The starting design is an 88-residue helical minibinder directed at Beta-catenin-like protein 1 from Lepidosauria, of which the sequence shown may be a single domain.

Target: MELYFKYLDGMQAAEKKIEGEKHDMVRRGEIIDDDTEDEFYLRRLDAGLFVLQLNCYIMAEICNASIPQVRQRVHQILNMRGSSLKIVRHIIKEYAENIGDGKNQEFRESEQKRILDLLENF

Starting design: MNKKIKKAMVEVVEEAMELIKENVDMDEEEFDKYREKIFIRAAIAGVYQEASIFGGDSFDEILEEFEDDEEYREEFIKDFFEARKELN

This is the structural model for those sequences.
């Protein structure tokens, strides 16, 4: 789980910078539009969120498919290192939301539902 | 998806597999089968992420090709497993 904390730290550092930039933009009277939010998302991905979303997804997969000892160990490590299941669930929800609408909606909705169902037993 | 990201994804999966190995008494054949399943899941997840980032106007087209074109899907998964071999 060292990689989880590595990528989380990188992504959170980017979030802190982005929040500062958003604050300055609002103070100048600038509007934060969808294109600006998309650019902020890409910066978070580059800072570590891309791998972090996969890490959180894999974490939920192994907690659901395996014996309770793995789930207990994951929870223990998260709590011991000052993280939480809430953070991991939030990252997974963001990942699932990015699967979104499209032409092949049946496959995408099935995968989205499967991912969100992992949160039921995580 | 560039080689650096694929390497990082493989490292994430391998770390997760080590966590299982340390906490679960699973025979080697059962463990190897489960590892392959998780690598495939990670590869599919990587396609969805990549499509959401690089898709733009063609986002749905990229996902449709991956979902409907088994040959394309198999080549992507093959490349992911080859990146894993380079790490091991």
């Amino acid at each position: 789980m060292e990689l989880y904390f590595k990528y989380l730290d990188g992504m959170q550092a980017a979030e802190k910078k982005i929040e500062g930039e958003k604050h300055d933009m609002v103070r100048r009277g600038e509007i934060i539009d969808d294109d600006t939010e998309d650019e902020f998302y890409l910066r978070r991905l580059d800072a570590g969120l891309f791998v972090l979303q996969l890490n959180c997804y894999i974490m939920a997969e192994i907690c659901n498919a395996s014996i309770p000892q793995v789930r207990q160990r994951v929870h223990q490590i998260l709590n011991m290192r000052g993280s939480s299941l809430k953070i991991v669930r939030h990252i997974i929800k963001e990942y699932a939301e990015n699967i979104g609408d499209g032409k092949n909606q049946e496959f995408r909705e099935s995968e989205q539902k499967r991912i969100l169902d992992l949160l039921e037993n995580f | 998806m560039n080689k650096k990201i694929k390497k990082a994804m493989v490292e994430v999966v391998e770390e997760a597999m080590e966590l299982i190995k340390e906490n679960v008494d699973m025979d080697e054949e059962e463990f190897d089968k489960y590892r392959e399943k998780i690598f495939i899941r990670a590869a599919i997840a990587g396609v969805y992420q990549e499509a959401s980032i690089f898709g733009g106007d063609s986002f749905d087209e990229i996902l449709e090709e991956f979902e409907d074109d088994e040959e394309y899907r198999e080549e992507f998964i093959k490349d992911f497993f080859e990146a894993r071999k380079e790490l091991n």

Binder helix 1 lies across the target's Phe50, Val51, Leu54 and Ile62 and hydrogen-bonds to its N-terminal backbone. Helix 2 runs past target Ile58, Tyr57 and Tyr95, and helix 3 meets the stretch from Gly102 to Arg108. All structures and outcomes described here come from computation, and none was measured experimentally. Each candidate is built on and compared with the incumbent, the best design so far; substitutions always refer to the binder.

## Candidate 1

Tyr48→Leu, in helix 2, is expected to give a stronger binder. Leucine touches the same target residues as tyrosine: Ile99, Phe107, Arg108 and Glu111. Binder Ser52 gains hydrogen bonds to target Arg108 and the Asn98 backbone, while binder Leu63 leaves Arg108. The smaller side chain may let this region settle more closely while still covering the hydrophobic surface. Leu48 is carried forward.

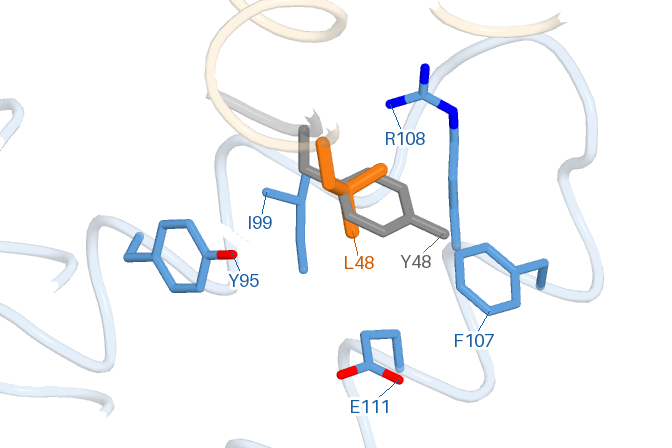
Tyr48→Leu (old side chain gray, new orange) with target Tyr95, Ile99, Phe107, Arg108 and Glu111 in blue. The close-ups each come from a single predicted structure, whose polar contacts are dashed; the text follows the consensus of the predictions, so the two can differ.

## Candidate 2

With Leu19→Met + Leu48→Arg + Asp60→Thr, predicted binding is reduced. Met19 adds packing in helix 1, and Arg48 forms a salt bridge with target Glu111 and a hydrogen bond to Tyr95 but leaves Phe107. Thr60, in helix 3, gives up the aspartate's salt bridge to target Arg108, which also loses its bond to binder Ser52. These losses may outweigh the gains, although no single substitution can be blamed.

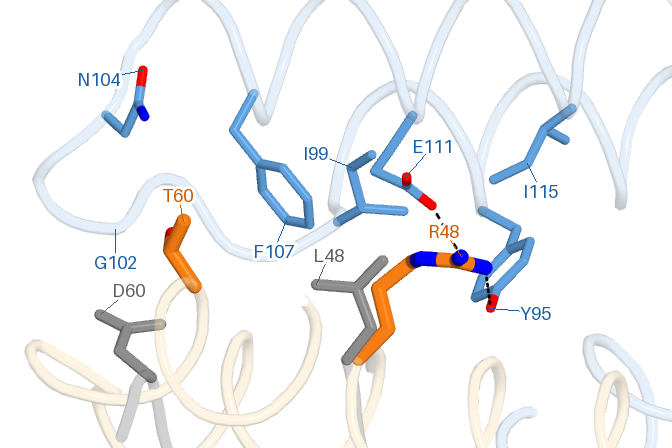
Leu48→Arg and Asp60→Thr with target Tyr95, Ile99, Asn104, Phe107 and Glu111.

## Candidate 3

Glu11→Leu + Val24→Ser + Gln49→Asn comes out ahead in the prediction. Position 11 still only grazes target Leu3, and loop position 24 still rests on Ile67. The shorter amide of Asn49 retains the hydrogen bonds to target Gln53 and the Phe50 backbone, though it no longer reaches Leu54. Binder Leu19 gains target Ile62, and binder Asn23 gains Gln69 and Val70, so helix 1 may be better seated. The credit cannot be divided, and all three substitutions enter the incumbent.

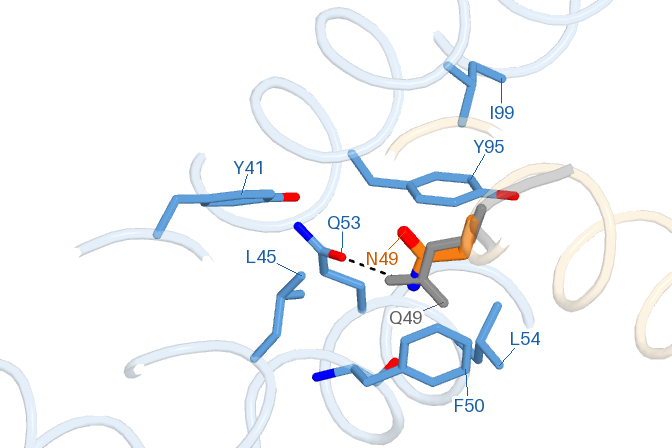
Gln49→Asn with target Phe50, Gln53, Leu54 and Tyr95.

## Candidate 4

Ile20→Leu + Ile38→Gln + Glu50→Tyr is expected to be a much weaker binder. Ile20 lay against target Ile62 and Val70, Ile38 against Ile58, and Glu50 against Phe50; each replacement makes only glancing contact. Binder Ala16 and Leu19 also come away from Ile62. Looser packing on this hydrophobic patch is a plausible cause, and the incumbent stands.

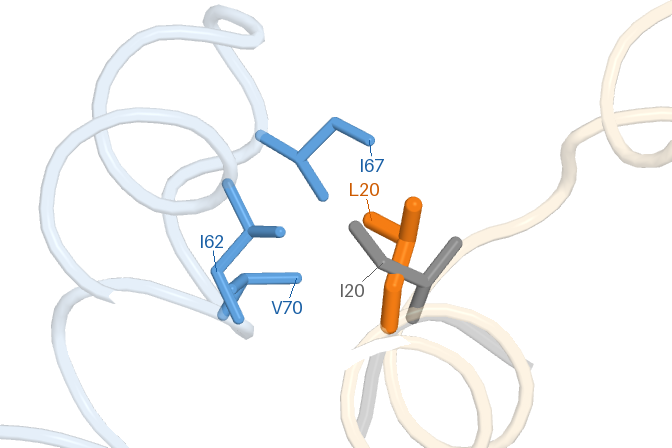
Ile20→Leu with target Ile62, Ile67 and Val70.

## Candidate 5

Asn49→Asp leaves the design far behind in the prediction, with no reliable placement on the target. Aspartate matches asparagine in size but is charged and cannot donate a hydrogen bond to the backbone carbonyl of target Phe50. Burying a carboxylate between target Phe50 and Tyr95 is probably costly. Asn49 stays.

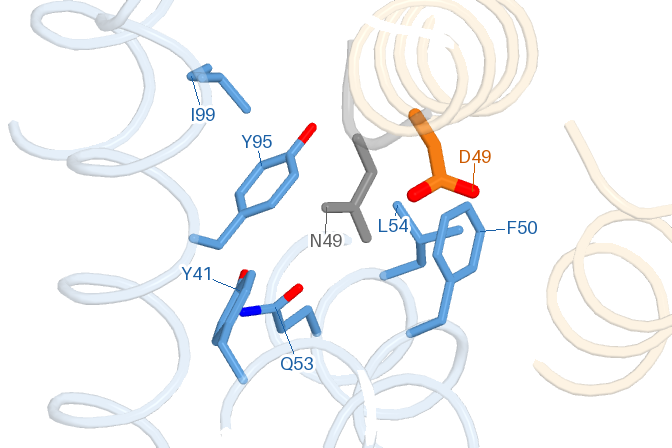
Asn49→Asp, laid onto the earlier design's pose, with target Phe50, Gln53 and Tyr95.

## Candidate 6

Predicted binding is sharply reduced by Glu15→Val + Met17→Trp + Ala45→Val, and the model finds no dependable binding mode. Valine cannot reproduce Glu15's hydrogen bonds to the backbone of target Met1, Glu2 and Leu3. Ala45 sat close against target Tyr57 and Tyr95, where a branched side chain might crowd, whereas Met17 only brushed Ile62. The cause remains unresolved, and none of these substitutions is kept.

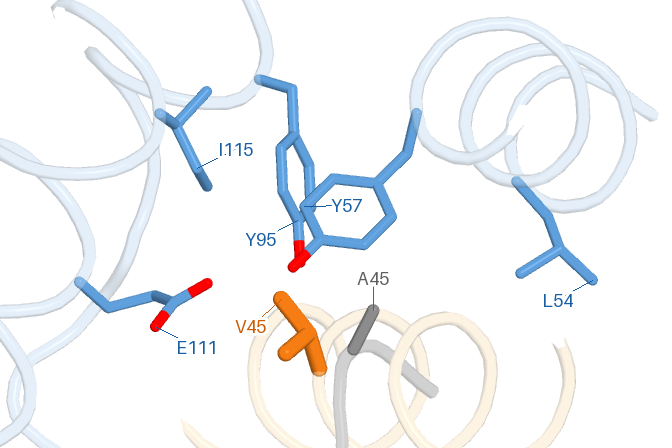
Ala45→Val with target Leu54, Tyr57 and Tyr95.

## Candidate 7

For Val12→Ile + Leu19→Ile + Ala42→Leu, predicted binding is essentially unchanged. Ile12 newly reaches target Leu54 and Ile58, Ile19 adds Arg73 and Val74, and Leu42 adds Leu54. Binder Glu15, however, loses its hydrogen bond to target Met1. The extra hydrophobic contact brings no net benefit, so the incumbent remains.

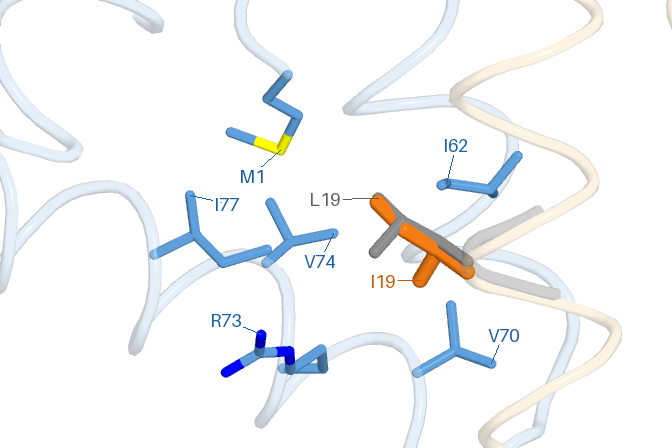
Leu19→Ile with target Met1, Ile62, Arg73 and Val74.

## Candidate 8

Glu74→Lys comes out about level in the prediction and is not adopted. Neither side chain at this helix 4 position makes lasting contact with the target, which probably explains why reversing the charge matters so little.

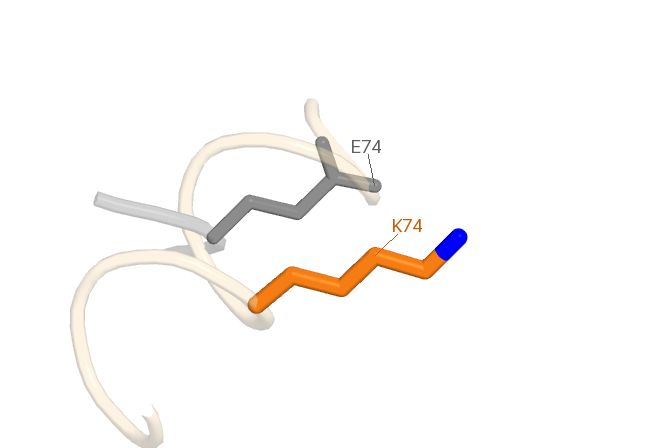
Glu74→Lys, with no target residue near enough to draw.

## Candidate 9

Gly46→Val is expected to bind about as well as the incumbent. Valine packs against target Phe50 and Leu54, which glycine scarcely reached from helix 2, while binder Val12 shifts from target Leu3 to Leu54. There appears to be room for a side chain here but little reward for it, and Gly46 is retained.

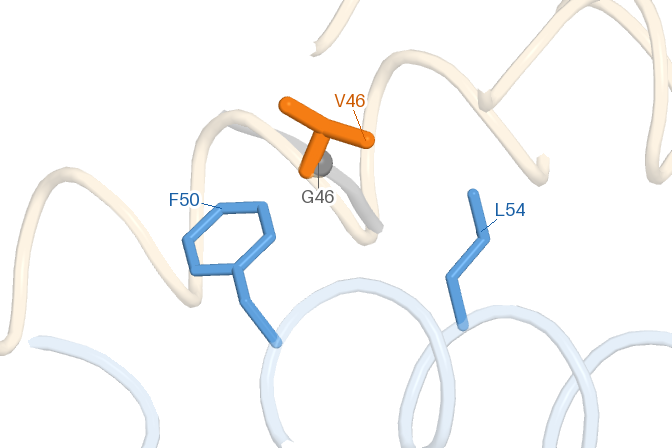
Gly46→Val with target Phe50 and Leu54.

## Candidate 10

Glu36→Asp leaves predicted binding much as it was. Although it lies in helix 2, this position has no persistent target contact with either residue, and the charge is conserved. The incumbent is kept.

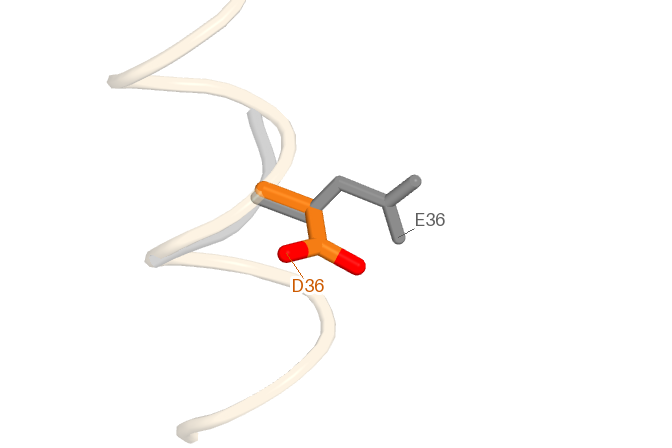
Glu36→Asp, with no target residue within drawing range.

## Candidate 11

With Ile38→Gly, the design is expected to be a far weaker binder. Removing the side chain abolishes its contact with target Ile58. Binder Ala42 also loses Ile58, Arg41 loses Tyr57, and Leu19 loses Ile62. Ile38 thus appears to support the packing around it, and glycine may also destabilize helix 2. Consistent with this, the glutamine in candidate 4 also packed poorly. Isoleucine stays.

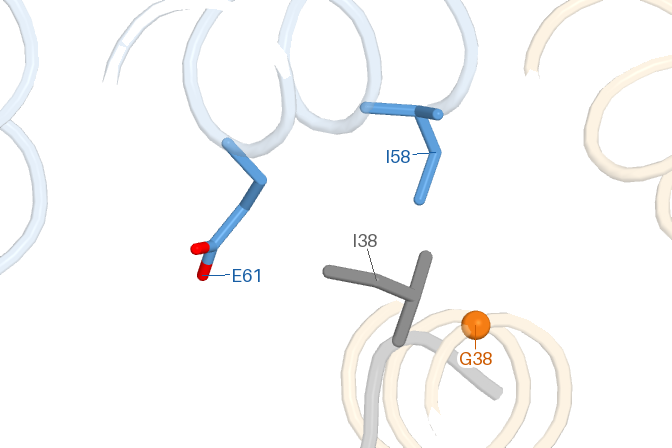
Ile38→Gly with target Ile58 and Glu61.

## Candidate 12

Tyr34→Phe, in helix 2, falls behind in the prediction and is dropped. Without the hydroxyl, the ring keeps target Ala65 and gains Ile62, while binder Leu19 loses Ile62. Tyrosine showed no hydrogen bond to the target in the incumbent, so the contacts do not clearly explain the decline.

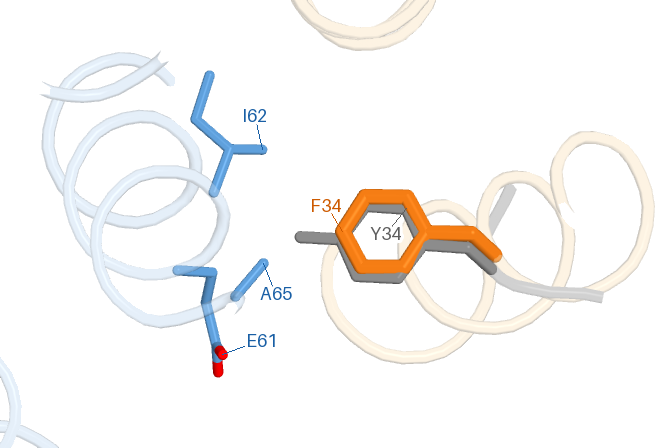
Tyr34→Phe with target Glu61, Ile62 and Ala65.

## Candidate 13

Predicted binding is about the same with Asn49→Met. Methionine gives up the amide's hydrogen bonds but packs against target Phe50, Gln53 and Tyr95; binder Ala45 also loses its backbone bond to Tyr95. Nonpolar packing seems able to compensate, suggesting that aspartate's difficulty was its charge more than a missing hydrogen bond. The incumbent keeps Asn49.

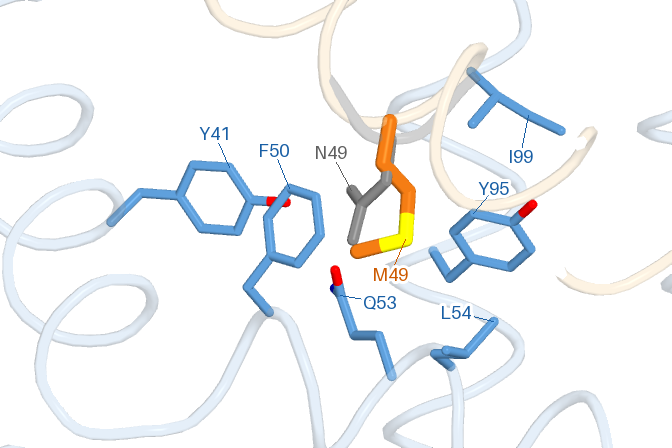
Asn49→Met with target Phe50, Gln53 and Tyr95.

## Candidate 14

Glu15→Asp + Asn23→Ser + Leu63→Met comes out far behind in the prediction. Asp15 keeps the charge but, apparently too short, loses the hydrogen bonds to the target's N-terminal backbone. Ser23 no longer reaches target Arg73, while Met63 preserves the contact with Phe107. Position 15 is the likeliest cause, though it was not changed alone. The set is discarded.

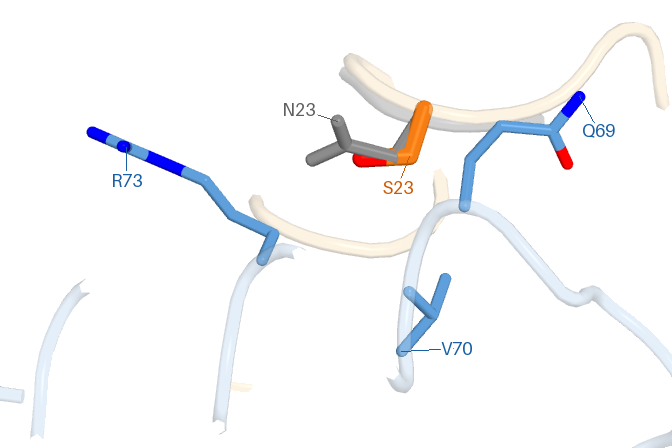
Asn23→Ser with target Gln69, Val70 and Arg73.

## Candidate 15

Leu63→Val makes no appreciable difference to predicted binding. Valine still meets target Phe107 from helix 3, so a smaller hydrophobic side chain seems sufficient. Leu63 is retained.

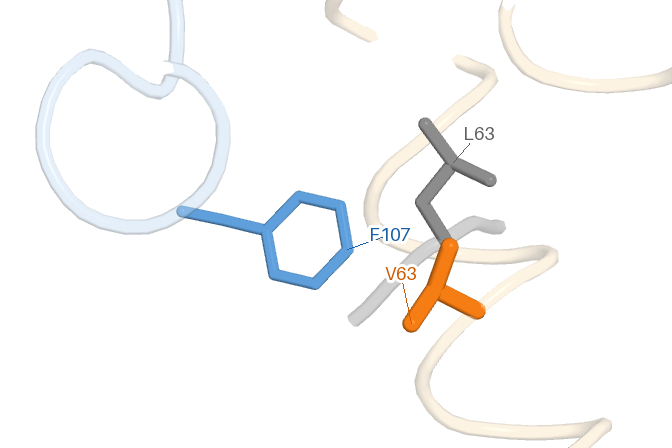
Leu63→Val with target Phe107.

## Candidate 16

Arg41→Gly + Ala45→Leu + Ala51→Gln is expected to be a weaker binder. Gly41 removes a positive charge near target Arg114 but also most of the packing on Tyr57. Leu45 extends to target Gln53 and Leu54 while losing the backbone hydrogen bond to Tyr95, and Gln51 gains a hydrogen bond to Arg108. The lost contacts, or a helix loosened by glycine, may outweigh the additions. The incumbent is unchanged.

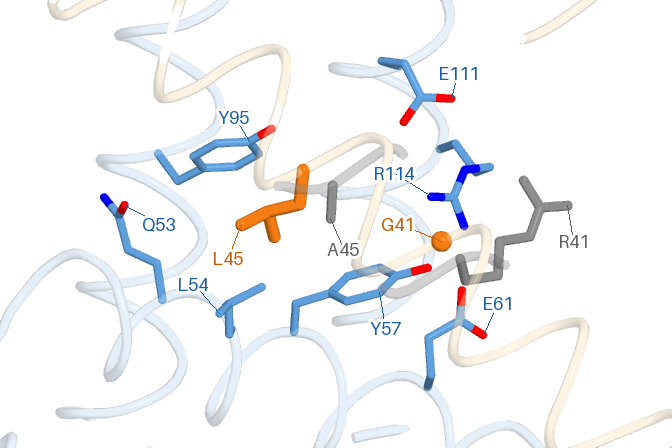
Ala45→Leu and Arg41→Gly with target Gln53, Leu54, Tyr57, Tyr95 and Arg114.

## Resulting design

The best design overall is candidate 3, carrying Glu11→Leu + Val24→Ser + Tyr48→Leu + Gln49→Asn. Its predicted binding is improved over the start, and its interface is modelled with confidence.

Final design: MNKKIKKAMVLVVEEAMELIKENSDMDEEEFDKYREKIFIRAAIAGVLNEASIFGGDSFDEILEEFEDDEEYREEFIKDFFEARKELN

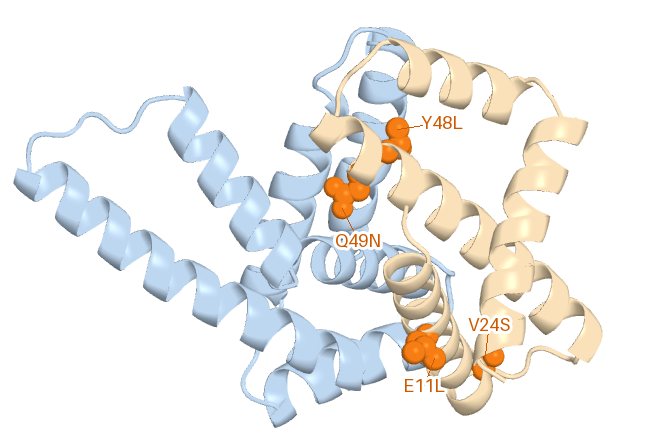
The final complex, with the target pale blue, the binder pale orange and side chains differing from the start as orange spheres.

## What the predictions favor

The predictions favor close hydrophobic packing along target Ile58, Ile62 and Val70, provided by binder Ile38, Leu19 and Ile20, with Ile38 the best supported individually. Leucine is preferred to tyrosine at binder position 48, facing target Ile99 and Phe107, and tyrosine to phenylalanine at 34. Position 49, between target Phe50 and Tyr95, suits an uncharged side chain, either an amide or methionine.

Grouped substitutions suggest, less firmly, keeping binder Glu15 for its reach to the target's N-terminal backbone, Asp60 for its salt bridge with Arg108, and Arg41 and Ala45 against Tyr57. Binder positions 36, 46, 63 and 74 tolerate the single changes tried. The clearest things to avoid are aspartate at 49 and removal of the side chain at 38, while extra hydrophobic bulk at 12, 42 or 46 brings no predicted gain in the combinations tried.